Scientist: The target is shikimate kinase from a Gammaproteobacteria bacterium: MNIFIVGPMGSGKSTVGKIISSELFLTFYDTDAEIESRTGASIDWIFDLEGEEGFRKRESGILGELAELNSIVLSTGGGIILSDSNRDTLSSRGTVFYLATPINVQLERTSKDKDRPLLKDGDPGKILEKLHDERVSLYEEVADYVVNTENLSSQEVASEIIKLVKNYG

The starting nanobody, numbered sequentially, is: EVQLVESGGGQVETGGSLRLSCQASGSISSIKRMAWFRQRPGKEREFVATIEFYEDYITYGSSVKGRFTISRDNAKSTVYLQMNSLKPEDTAVYYCYARQWGRTSWGQGTQVTVSS

Colleague: None of these binders has been made or tested, so every structure and binding effect is a prediction.

Scientist: What does R99L do to the binder?

Colleague: R99, in CDR3, hydrogen-bonds to target S91 and the V142 backbone and forms a salt bridge with D144. The swap is predicted to bind far worse, with no reliable pose. Leucine probably fails because it cannot supply those polar interactions.

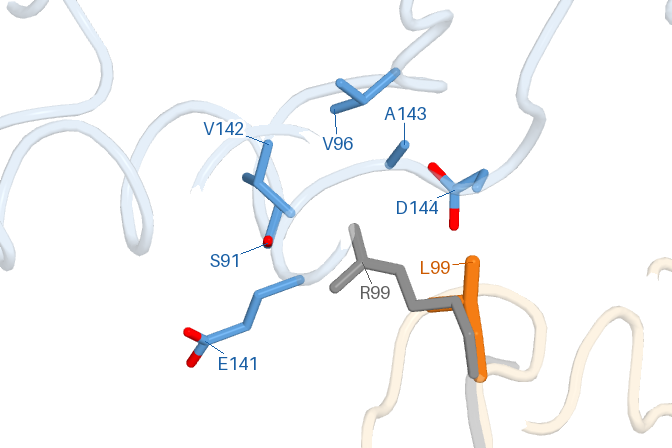
R99L, overlaid on the earlier pose near target S91, V142 and D144, with the old side chain gray, the new orange and target residues blue. Dashes in these pictures mark polar contacts in a single prediction; the text goes by what most predictions agree on, which may be fewer bonds.

Scientist: And R33L+Y54R on the starting design?

Colleague: In CDR1, R33 pairs with target E140 and bonds to the E140 and A143 backbones. In CDR2, Y54 rests against target K163, L164 and Y168. The predicted effect is strongly negative, leaving no clear placement. Arginine beside K163 may be repelled, but either swap could be responsible.

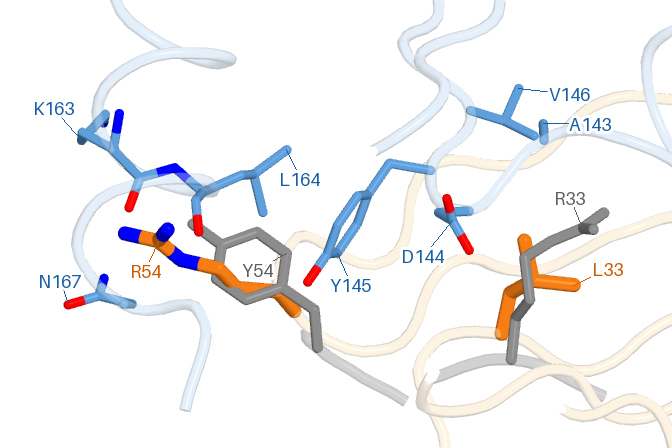
R33L+Y54R near target A143, V146, K163 and L164.

Scientist: What about E52V+Y97N?

Colleague: Binder E52, in CDR2, lies against target Y145 and bonds to the V146 backbone. Y97, in CDR3, touches target E141 and bonds to its backbone. The pair is computed to be very unfavorable, without a dependable pose. Both shorter side chains may fall short of their partners.

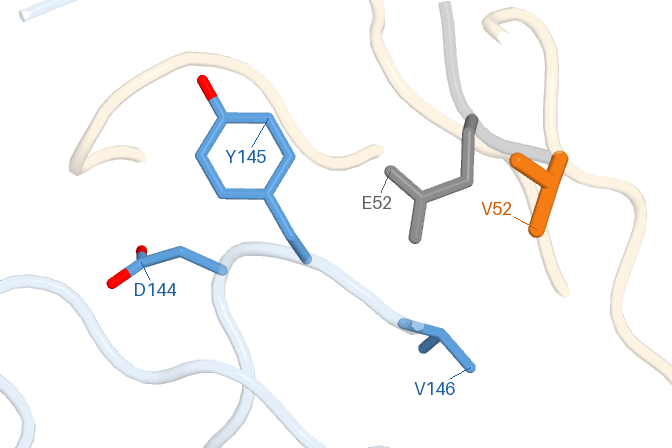
E52V beside target D144, Y145 and V146.

Scientist: How does R33K+T59I fare?

Colleague: Besides changing R33, the partner of target E140, it replaces a CDR2 threonine that grazes E140 and V146. It is predicted to weaken binding greatly, and its position is unresolved. Retaining the charge at 33 isn't enough here, though the isoleucine could be the problem.

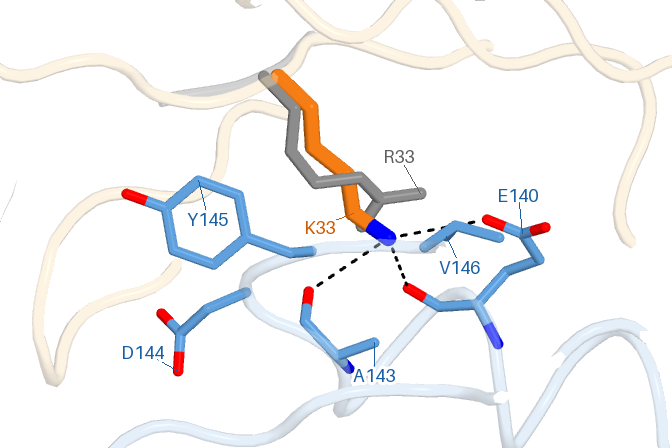
R33K near target E140, A143 and V146.

Scientist: And larger rings, with T50Y+Y54W?

Colleague: Binder T50, in CDR2, sits against target E140, while Y54 covers L164 and Y168. This design is predicted to bind much worse and has no trustworthy pose. Crowding at either position is plausible.

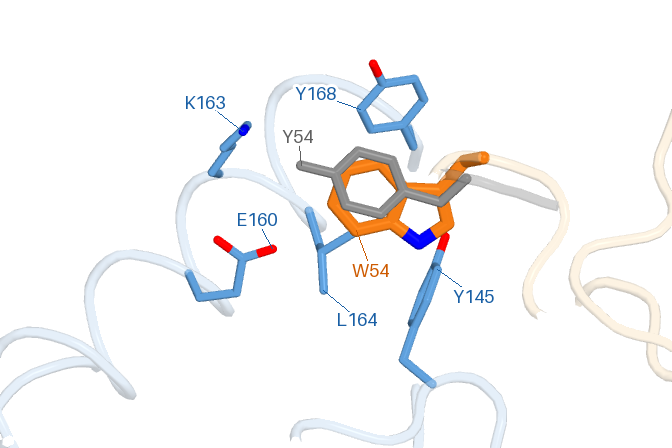
Y54W, overlaid on the earlier pose near target K163, L164 and Y168.

Scientist: What happens with T104D?

Colleague: Binder T104, in CDR3, only brushes target E141. The swap is predicted to impair binding severely, and no convincing complex emerges. The likely cause is a negative charge brought near that glutamate.

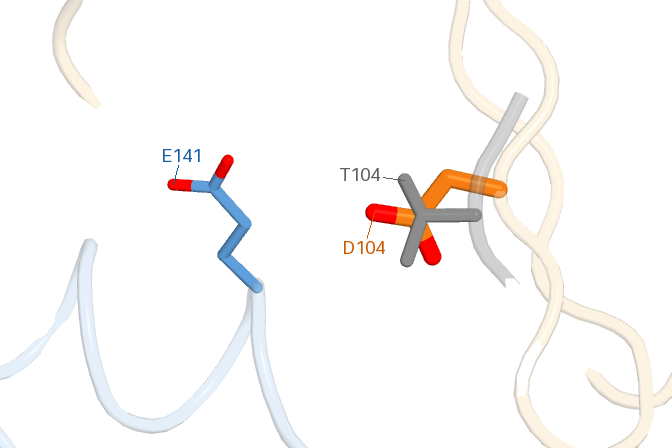
T104D beside target E141.

Scientist: How about K32D+Y97F?

Colleague: K32, in CDR1, leans on target Y145 and bonds to the Y168 backbone, while Y97 bonds to the E141 backbone. The predicted effect is sharply negative, with the pose uncertain. Each swap removes a hydrogen-bond donor, and aspartate adds negative charge near an acidic surface. Any of these could matter.

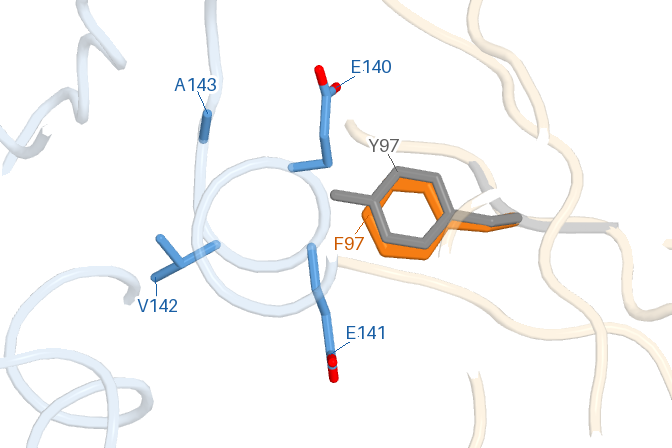
Y97F, overlaid on the earlier pose near target E140, E141 and V142.

Scientist: What does E52Y+R99K give?

Colleague: E52 meets target Y145 and V146, and R99 links target S91, V142 and D144. The pair is predicted to improve binding and becomes the working design. Y52 hydrogen-bonds to E140 and lies along D144, Y145 and V146. K99 keeps the S91 bond and D144 salt bridge. Binder Y54 gains contact with Y145, while G102 loses its backbone bond to D144. Replacing an acid with a hydrogen-bonding ring probably suits this acidic patch, though neither swap is isolated.

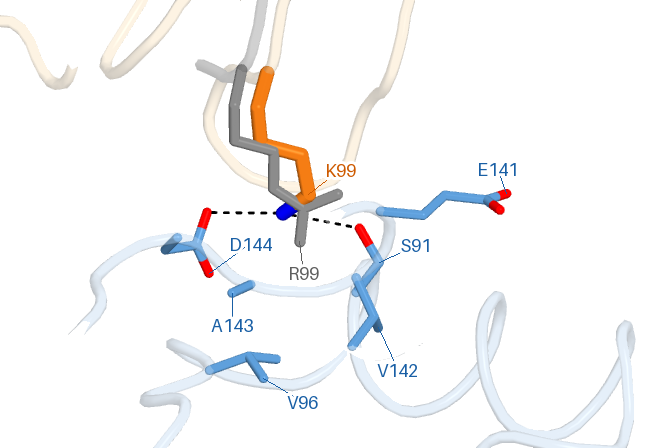
R99K near target S91, V142 and D144.

Scientist: From there, what about Y97V+R103N?

Colleague: Y97 still bonds to the backbone of target E141, whereas R103, in CDR3, has no lasting contact. The design is computed to be highly unfavorable and has no settled pose. Losing the tyrosine's reach is a plausible cause, but so is losing a positive charge.

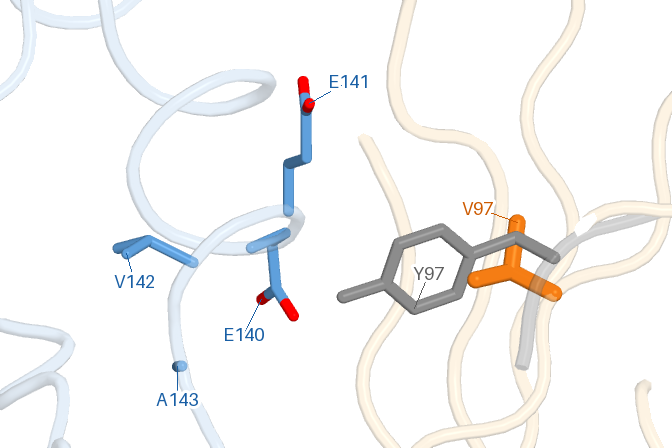
Y97V near target E140, E141 and V142.

Scientist: And T50W+T59I?

Colleague: Both binder threonines now just skim target E140, with T59 also near V146. The pair is predicted to bind far worse, without a credible placement. Light contact need not mean spare room, and these greasier, larger residues may crowd the glutamate.

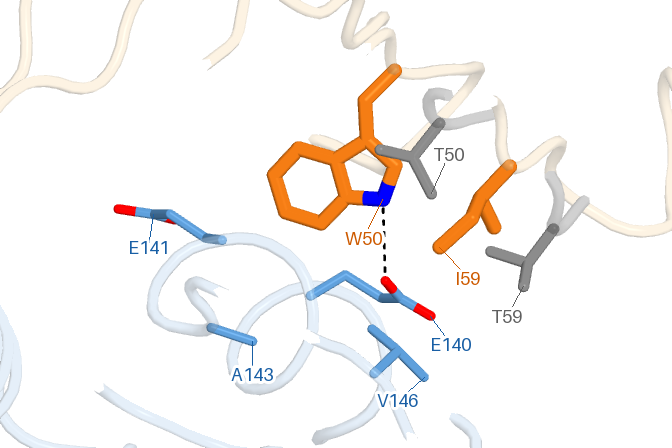
T50W+T59I near target E140 and V146.

Scientist: How does Y97L+K99V turn out?

Colleague: Y97 bonds to the target's E141 backbone, and K99 to S91 and D144. The swaps are predicted to weaken binding drastically, leaving the complex ill-defined. Neither new side chain can hydrogen-bond, which echoes R99L.

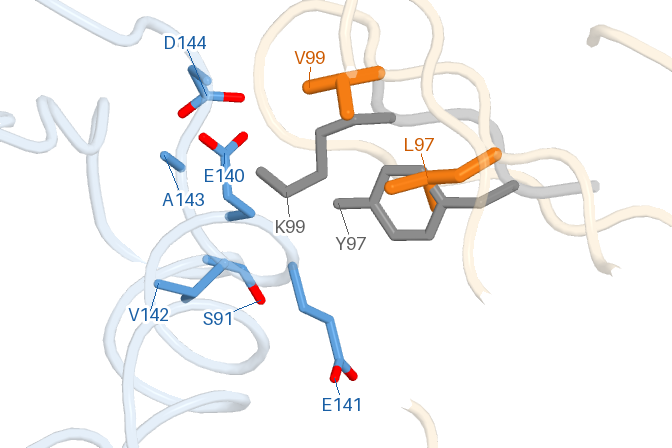
Y97L+K99V near target S91, E141 and D144.

Scientist: What about Y57T+G102Y?

Colleague: Y57, in CDR2, rests on target V146, and G102, in CDR3, lightly touches target S91 and S92. The predicted effect is negative, so the working design stands. Y102 reaches S92 and G94, and binder W101 gains G169, but T57 makes no stable contact and Y52 loses D144. The gains apparently don't make up for the losses.

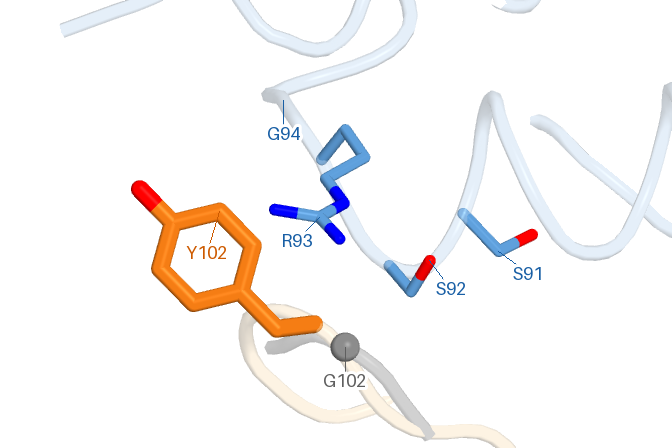
G102Y near target S91, S92 and G94.

Scientist: And Y52W alone?

Colleague: Y52 bonds to target E140 and lines D144 through V146. Tryptophan is predicted to impair binding heavily, with no reliable arrangement. It lacks the hydroxyl and may be too broad for the space.

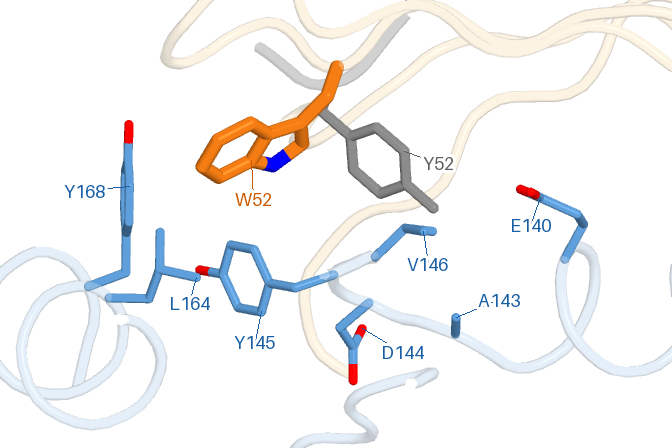
Y52W near target E140, D144, Y145 and V146.

Scientist: What does R33N do?

Colleague: R33 still has its salt bridge to target E140 and bonds to the E140 and A143 backbones. The swap is computed to be favorable and joins the working design. N33 keeps only the A143 bond. Binder T50 now bonds to E140 and K99 touches V142, while framework F37 loses E140. The salt bridge appears dispensable, perhaps because a smaller residue lets E140 settle against CDR2.

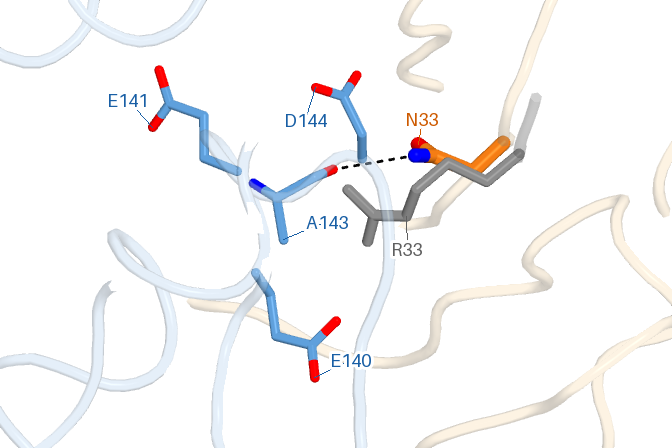
R33N near target E140 and A143.

Scientist: Then T50N?

Colleague: T50 brings that hydrogen bond to target E140. Predicted binding is essentially unchanged, so threonine stays. N50 bonds to both the side chain and backbone of E140, but binder N33 loses its A143 bond, which may cancel the gain.

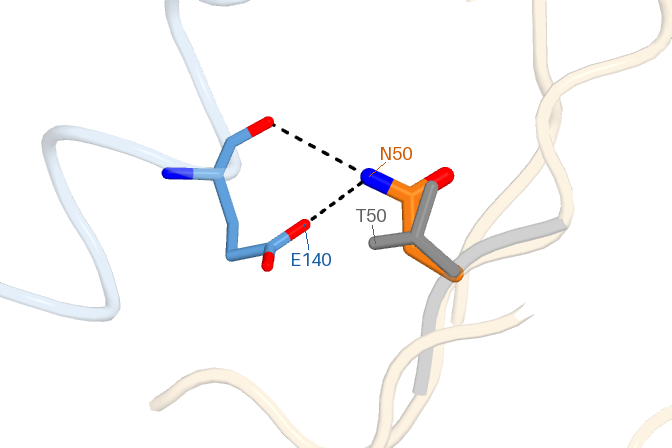
T50N beside target E140.

Scientist: How about K32R+T104S?

Colleague: K32 now forms a salt bridge with target D144, and T104 has no persistent contact. The pair is predicted to strengthen binding and is carried into the working design. R32 bonds to Y145 and the Y168 backbone instead, and binder W101 gains contact with D144 and Y145. S104 stays clear of the target. Arginine's longer reach is the likelier explanation, but the swaps aren't separated.

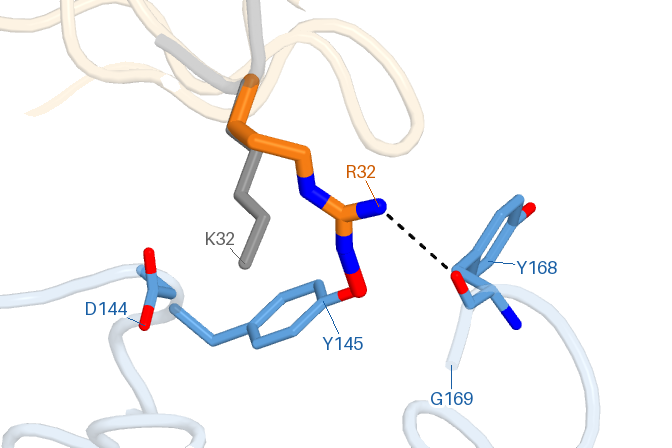
K32R near target D144, Y145 and Y168.

Scientist: And T59F?

Colleague: Binder T59 now hydrogen-bonds to target E140. The swap is predicted to bind much worse, with no well-defined pose. Phenylalanine removes the hydroxyl and probably crowds the glutamate.

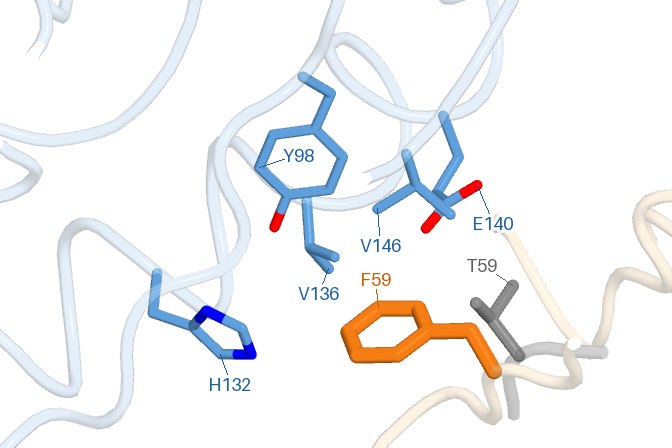
T59F near target V136, E140 and V146.

Scientist: Which design comes out best?

Colleague: The one carrying K32R+R33N+E52Y+R99K+T104S, which has a confidently modelled interface and is predicted to bind far better than the start.

Its sequence is: EVQLVESGGGQVETGGSLRLSCQASGSISSIRNMAWFRQRPGKEREFVATIYFYEDYITYGSSVKGRFTISRDNAKSTVYLQMNSLKPEDTAVYYCYAKQWGRSSWGQGTQVTVSS

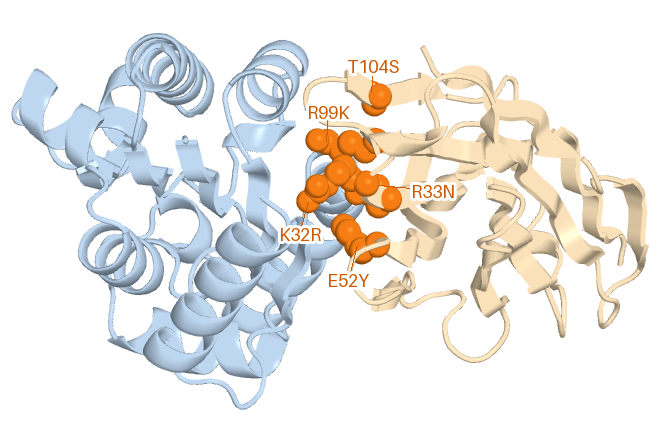
The final complex, with the target pale blue, the binder pale orange and side chains that differ from the start as orange spheres.

Scientist: So what does this target want from a binder?

Colleague: The predictions favor hydrogen-bond donors around its acidic stretch of E140, E141 and D144. On the binder, that means small polar residues at 50 and 59 and tyrosine at 52 for E140, and a positive side chain at 99 for D144. Asparagine at 33, arginine at 32 and tyrosine at 97 reach the target backbone, although the choices at 32 and 97 rest on paired swaps.

Aromatic residues supply the surrounding contact. Framework F37, F47 and W106 cover target S137, E140 and E141, while binder Y54, Y57 and W101 cover the region of target Y145, V146 and Y168.

The predictions argue against an acid at 104, greasy side chains at 99 and 59, and tryptophan at 52. More tentatively, they disfavor bulky rings at 50, an acid at 32 and any loss of Y97.